The starting design was a 94-residue minibinder that laid two helices against the J domain of the chaperone protein DnaJ from Methanosarcina mazei.

Target sequence: DYYEILGLSKDSSVEDIKKTYRKLALQYHPDRNKEPGAEEKFKEISEAYAVLSDAEKRAQYDRFG

Starting binder: SNPEIESAVELHKIAVEYYHDSKAALKKAKKMKSSAKKKAAIAESRRDIKEAQNYIIGYYKKLSDYLKANGINDPKSMAILKEFKGWAKFIRSQ

Here is the predicted structure of the unmutated complex.
Amino acid sequence: DYYEILGLSKDSSVEDIKKTYRKLALQYHPDRNKEPGAEEKFKEISEAYAVLSDAEKRAQYDRFG
Amino acid sequence: SNPEIESAVELHKIAVEYYHDSKAALKKAKKMKSSAKKKAAIAESRRDIKEAQNYIIGYYKKLSDYLKANGINDPKSMAILKEFKGWAKFIRSQ
């Protein structure tokens, strides 16, 4: 669940999604965070953001999940 | 192309955007109707702003140290460092 990956509710604004993504990206970016699992977390966050930040992709995701 | 410099530019850009988003969130929080929720949202936004500021200053320092350690002083790299420094000076003046 992309919302769960970002720690957001399904009624979150696109502005909240963008801010949350940037915060998490800075925390988990592989150049800054070398801990095991950080790179995988970063990929999950990036995938969730790619879908939820685009209105058309988000609408399709919300409908078909 | 230098991957370390490219990464620093990417991360600095994300940090600057986070700063702007956090400032917008603070502005929105100050307009909230509920006193309790307003206070919490303001506090969260201020913590996010401070976190973004720390990243901006940190990436300036990291890039500066990297360029010095590797003897990199070409005009393009120096222009990038100047931009990072400008942001760091702006943040510290707040």

The binder's first helix supplied most of the interface, running from a target loop carrying H29, D31 and R32 to a basic patch formed by target K19, R22 and K23. Between them lay target L26, surrounded by nonpolar and aromatic side chains from both binder helices. All structures here were modelled, and the effects on binding are estimates that have not been tested experimentally. Each step made substitutions in the binder, starting from the best design so far.

Step 1 was E51K on the second helix, where the glutamate only grazed target K23 and Q27. The variant was predicted to bind worse and was dropped. It had no reliable placement on the target, so its contacts could not be read, but a lysine beside target K23 may have been repelled.

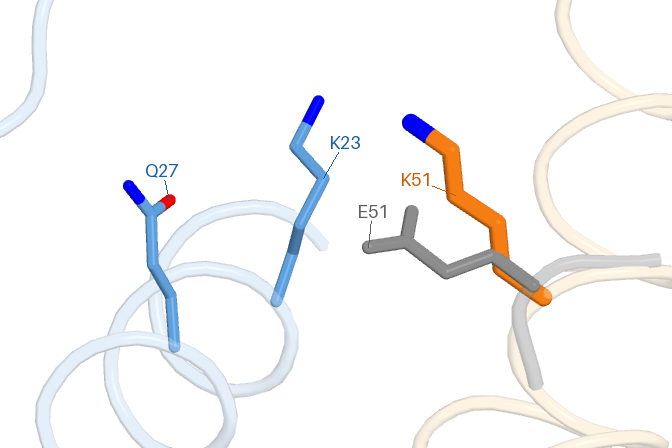
E51K near target K23 and Q27, with the old side chain gray, the new one orange and target residues blue. Here and below, any dashes link polar atoms that lie close in one sampled model; only those that persist from model to model count as bonds in the text.

Step 2 combined E17R and E44M. Binder E17 had formed a salt bridge with target R22, while E44 scarcely reached target K19. This pair came out behind in the prediction, with no dependable binding geometry. Placing arginine opposite arginine was a plausible cause, though the methionine's share was unknown.

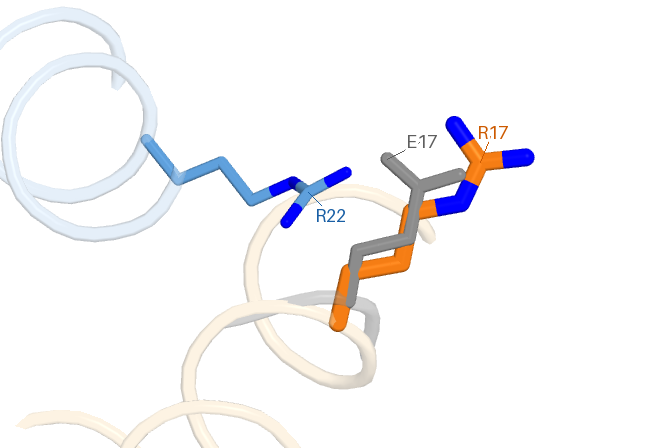
E17R beside target R22.

In step 3, A15I and Y59Q changed two residues that rested against target L26, one from each helix. The modelled interface deteriorated, and the binder's position became uncertain. Isoleucine may have crowded a space suited to alanine, or polar glutamine may have covered the leucine less well than a ring.

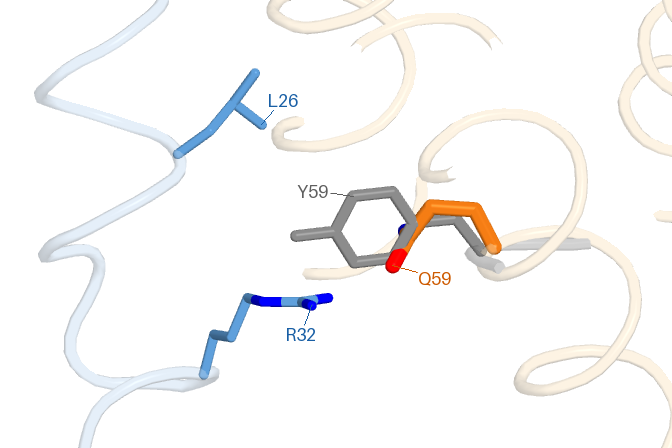
Y59Q with target L26 and R32, the variant laid onto the earlier design's pose.

Step 4 paired I14F with D48Y. Binder I14 had touched target R22 and L26, and D48 had made salt bridges to target K19 and K23. The modelled interaction got much weaker, and no trustworthy pose emerged. Tyrosine could not replace the charge facing the lysines, and phenylalanine may have been too bulky at position 14. Either could have contributed.

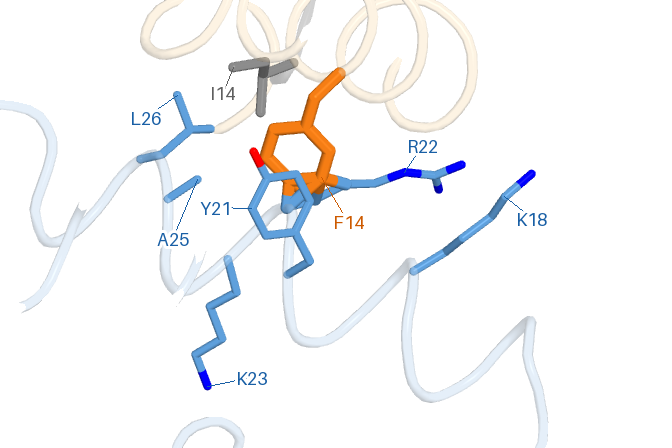
I14F among target residues including Y21, R22, A25 and L26.

Step 5, E17D with D21W, altered both acids that paired with target R22; binder D21 also lay against target K19. The prediction put this variant far behind, without a settled placement. Shortening one acid and replacing the other with a large neutral ring probably left the basic patch poorly matched.

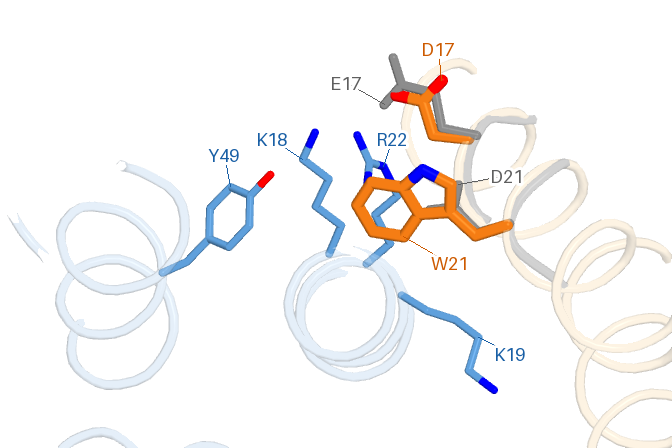
D21W and E17D near target K18, K19 and R22, overlaid on the earlier design's pose.

Step 6 made D21T alone, again replacing the aspartate that met target K19 and R22. Predicted binding was worse. The new contacts were uncertain, but this single substitution showed that position 21 mattered in its own right, most likely because threonine had no charge to offer the arginine.

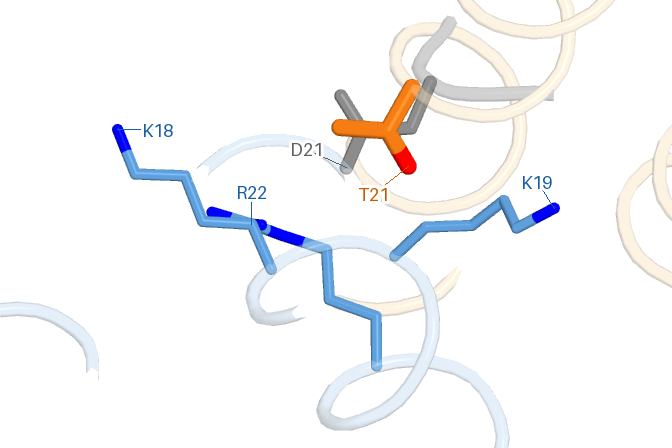
D21T with target K18, K19 and R22.

Step 7 introduced I14V and E17G, where the isoleucine had leaned on target R22 and L26 and the glutamate had paired with that same arginine. The modelled interaction was essentially unchanged, so the starting design remained the best so far. Binder V14 kept both partners, and G17 made a backbone hydrogen bond to target R22. This suggested that the salt bridge from position 17 was dispensable.

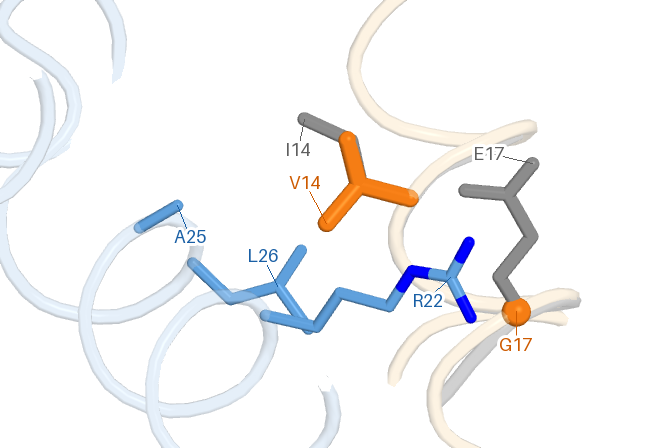
I14V and E17G beside target R22, A25 and L26.

Step 8 tried I14Y, at the contact with target R22 and L26, together with A25Y, at a binder alanine that just brushed target K19. The modelled interface got worse, and the binder could not be placed with confidence. An aromatic at position 14 had now appeared in two losing pairs, which hinted at crowding, although neither pair isolated it.

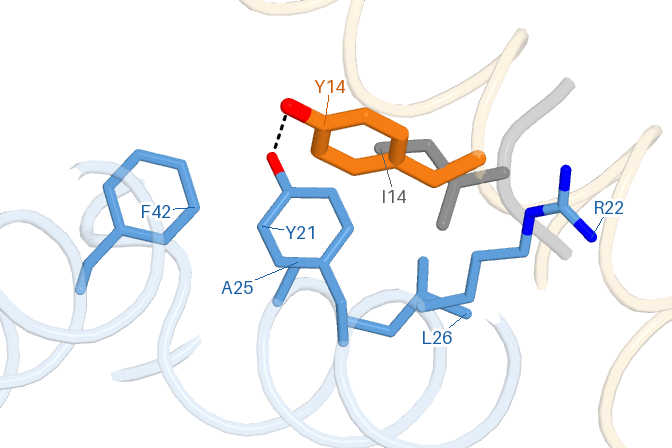
I14Y among target Y21, R22, A25, L26 and F42.

In step 9 the substitutions were S7E and Y18E. Binder S7 had hydrogen bonded to target D31, and Y18 had spread across target K19, K23 and L26. The variant was predicted to bind far worse and lacked a credible pose. Glutamate might seem suited to lysine neighbours, but the ring had probably been covering their nonpolar stems along with the leucine. The acid at position 7 also risked repelling target D31.

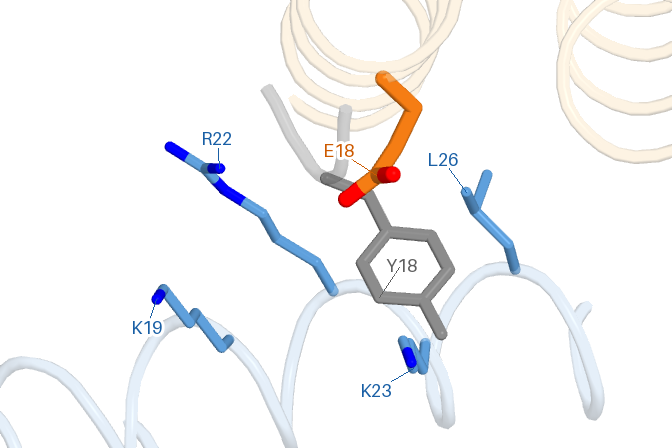
Y18E facing target K19, R22, K23 and L26.

Step 10 brought I14L and E17M, replacing the isoleucine on target R22 and L26 and the glutamate bridged to target R22. The modelled interface improved, making this the best design so far. Binder L14 sat against target L26, and both M17 and D21 now pressed on target R22, while binder Y59 eased away from target L26. Methionine may have suited the arginine's hydrocarbon stem, or leucine's shape may have fitted better; this step could not separate them.

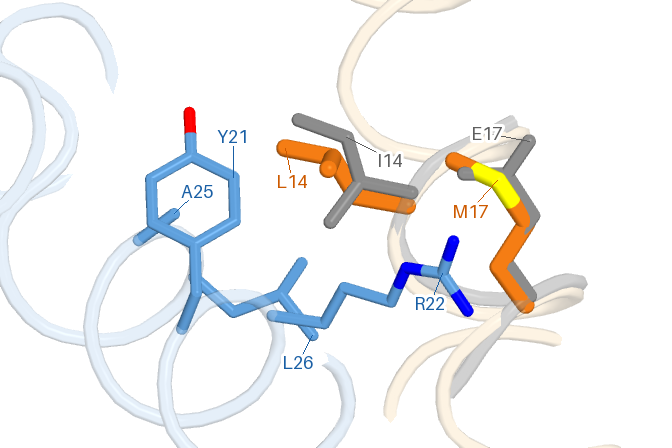
I14L and E17M with target Y21, R22, A25 and L26.

Step 11 added Y59F to that design, in which the tyrosine made only glancing contact with target L26 and R32. The modelled interaction got much stronger, and the substitution was kept. Phenylalanine settled against both residues, presumably because the ring could approach more closely without a hydroxyl to accommodate. Elsewhere, binder E10 gained a hydrogen bond to target H29 but also came near the like charge of target D31.

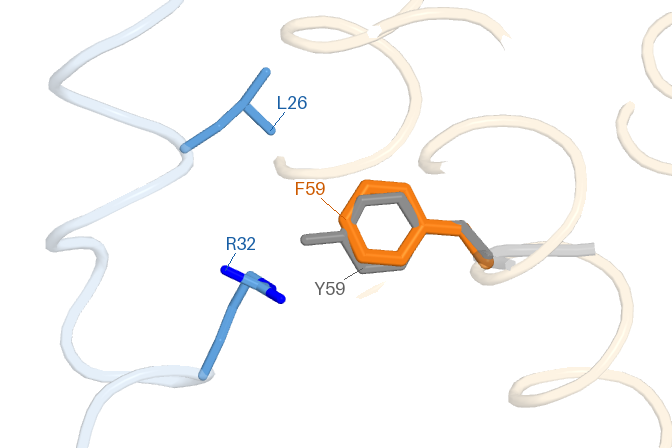
Y59F beside target L26 and R32.

Step 12 combined E10R, at that glutamate near target H29 and D31, with S22T, at a binder serine that hardly touched target K19. The pair came out ahead in the prediction, and both were carried forward. Binder R10 formed a salt bridge with target D31, while T22 remained peripheral. Binder L11 gained contact with target D31, as L14 and Y18 did with target R22. Turning repulsion into attraction was an appealing explanation, though neither substitution was tested alone.

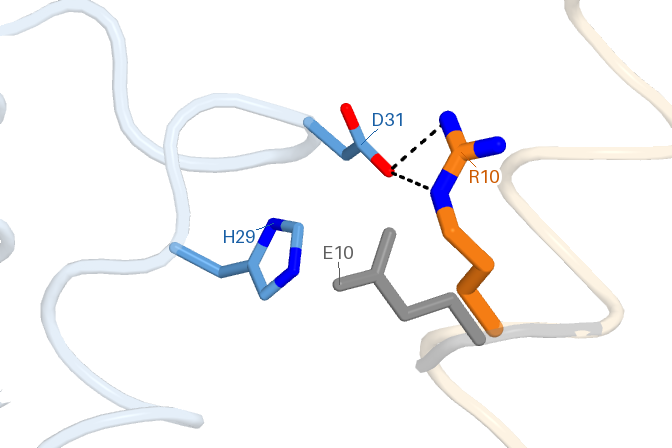
E10R with target H29 and D31.

Step 13 made L14W and M17Q. By then binder L14 nestled against target R22, A25 and L26, and M17 lay along target R22. The modelled interface deteriorated sharply. Yet tryptophan kept the leucine's partners, reached target Y21 and hydrogen bonded to target H29, and glutamine still met the arginine. Binder A15 lost target L26, while new contacts formed around target K18 and K19. The contacts alone did not explain so large a drop, though the big ring may have shifted the helix.

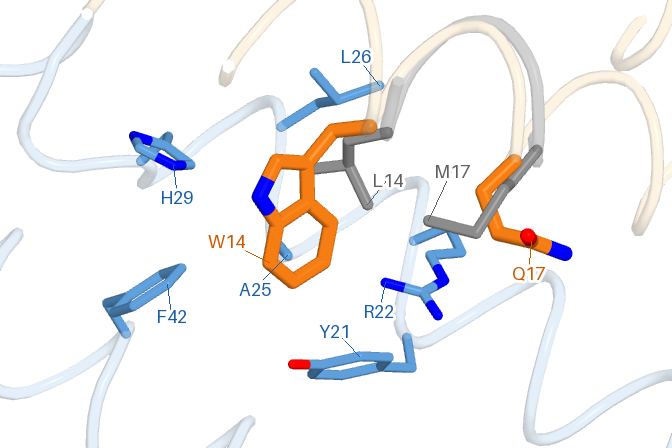
L14W and M17Q among target residues including Y21, R22, L26 and H29.

Step 14 joined D21N to E51R. Binder D21 had touched target K19 and paired with target R22, and E51 now rested on target K23. Predicted binding became far worse, with no reliable pose to inspect. Asparagine preserved roughly the aspartate's shape, so charge was the likely problem: two acids facing the basic patch were gone and a base had been added.

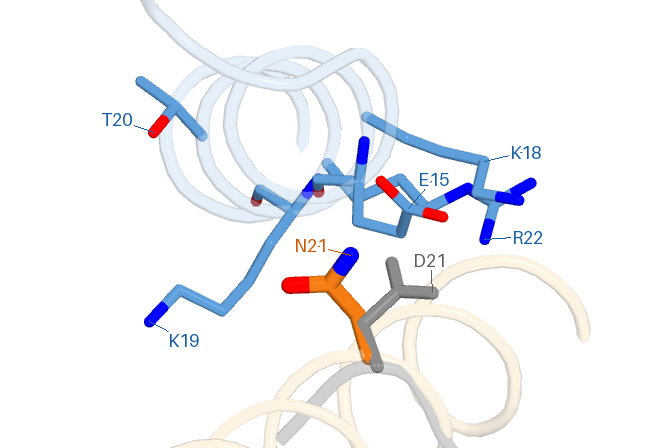
D21N near target K18, K19 and R22, superimposed on the earlier design's pose.

Step 15 tested S7H and D48E, at the serine hydrogen bonded to target D31 and the aspartate bridging target K19 and K23. The modelled interaction got weaker. Histidine kept the hydrogen bond, whereas glutamate paired with target K19 only. The longer acid may have been badly placed to serve both lysines, although a cost from histidine could not be excluded.

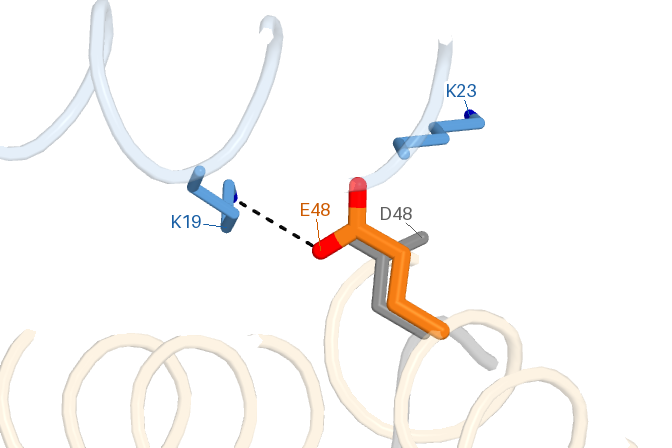
D48E with target K19 and K23.

In step 16, S7R replaced the serine at target D31, and Y18Q replaced the ring spanning target K19, R22, K23 and L26. This variant fell far behind in the prediction, and its placement was unresolved. As in step 9, losing the broad aromatic surface was a reasonable suspect, but position 7 had changed both times too.

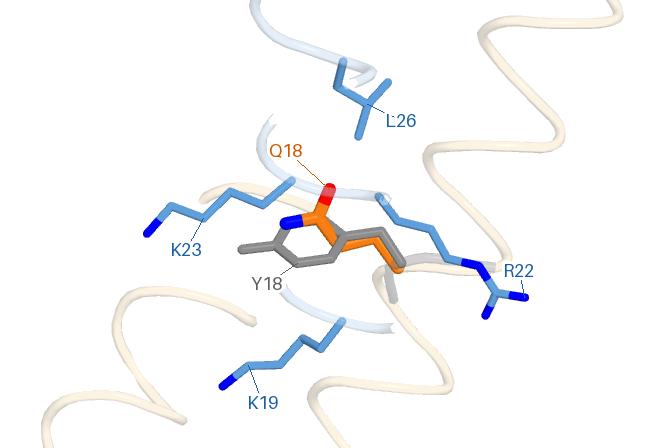
Y18Q with target K19, R22, K23 and L26, laid onto the earlier design's pose.

Step 17 paired L11M with F59A. Binder L11 had fitted against target H29, D31 and R32, and F59 against target L26 and R32. The result was predicted to bind worse. Methionine exchanged target D31 for L26 and kept the other partners, while alanine made no consistent contact. Removing the ring probably left a gap, in keeping with that position's sensitivity in step 11, though methionine may also have contributed.

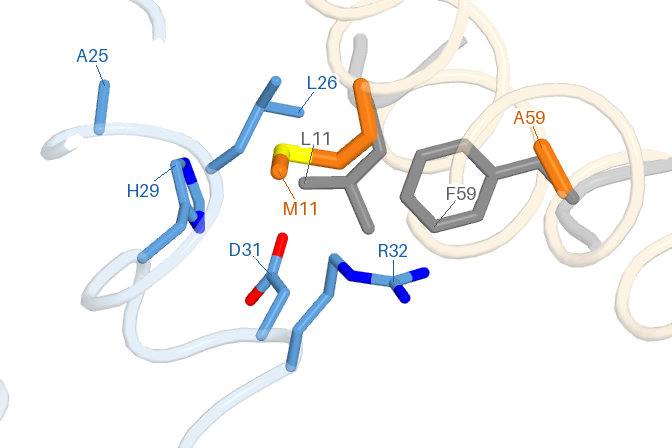
L11M and F59A near target L26, H29, D31 and R32.

Step 18 combined S7R and D21E, changing the serine bonded to target D31 and the aspartate at target K19 and R22. The modelled interaction weakened greatly. Arginine touched target D31 but formed neither a hydrogen bond nor a salt bridge with it. Glutamate kept the bridge to target R22 and also reached target K18. Both charges looked appropriate, so the longer side chains may have fitted poorly at one or both sites.

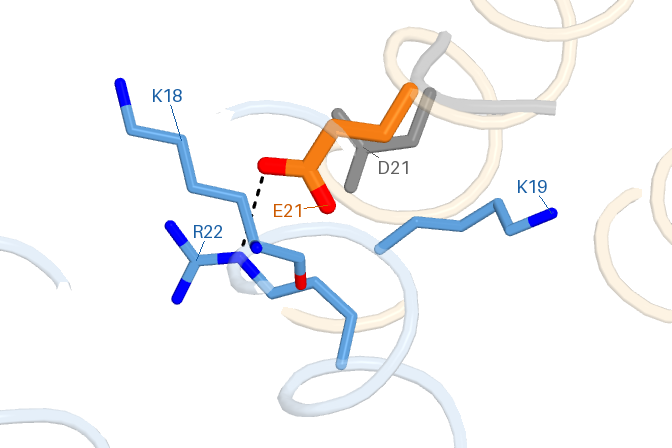
D21E beside target K18, K19 and R22.

Step 19 was M17E, returning the methionine that lay on target R22 to the original glutamate. The two designs came out about level in the prediction, and methionine stayed. Glutamate kept the contact and restored the salt bridge without a clear benefit, perhaps because binder D21 already paired with that arginine. In hindsight this pointed toward I14L as the useful part of step 10, although the background had since changed.

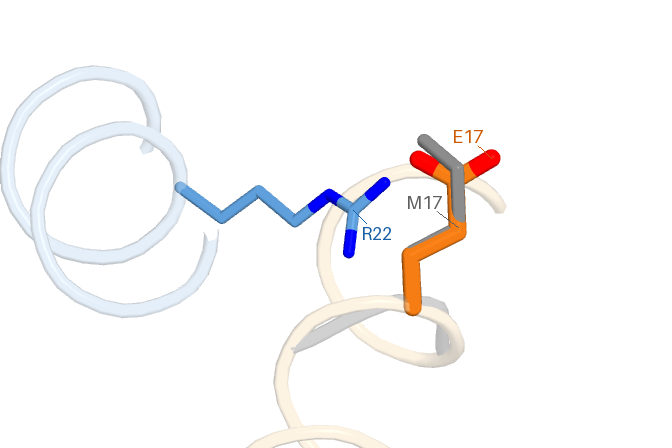
M17E next to target R22.

The best design overall was the one from step 12, carrying E10R, I14L, M17 from E17M, S22T and Y59F. It was predicted to bind far better than the start, and its interface was modelled with confidence.

Final binder: SNPEIESAVRLHKLAVMYYHDTKAALKKAKKMKSSAKKKAAIAESRRDIKEAQNYIIGFYKKLSDYLKANGINDPKSMAILKEFKGWAKFIRSQ

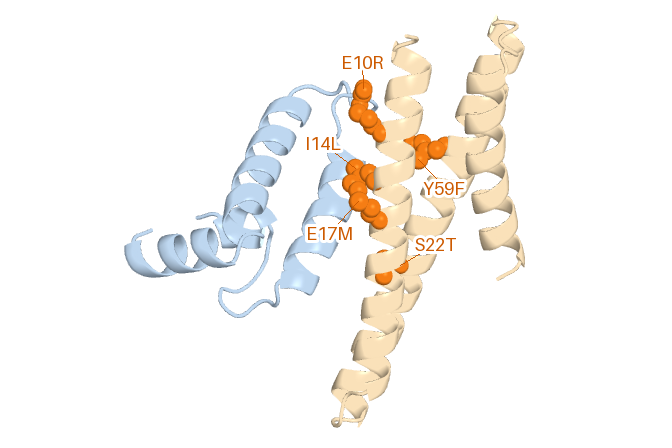
The whole final complex, with the target pale blue, the binder pale orange and side chains that differ from the start as orange spheres.

For this target, the predictions favored a snug nonpolar centre around target L26, built from binder L14, A15, Y18, Y55 and F59. The clearest single gain was phenylalanine in place of tyrosine at 59. Position 14 did best with a medium aliphatic side chain, and position 18 with its tyrosine, though that evidence came from paired substitutions.

On either side, the predictions favored complementary charges of the right reach. Binder D21 and D48 answered target K19, R22 and K23, with binder E51 nearby. At the target loop, binder S7 and R10 engaged target D31, and binder L11 supplied nonpolar contact. Position 17 was permissive, accepting methionine or glutamate about equally. The changes to avoid, judging by the variants that lost ground, were positive charges facing the basic patch, aromatics at 14, loss of the rings at 18 or 59, larger residues at 7, and neutralizing or lengthening the aspartates at 21 and 48.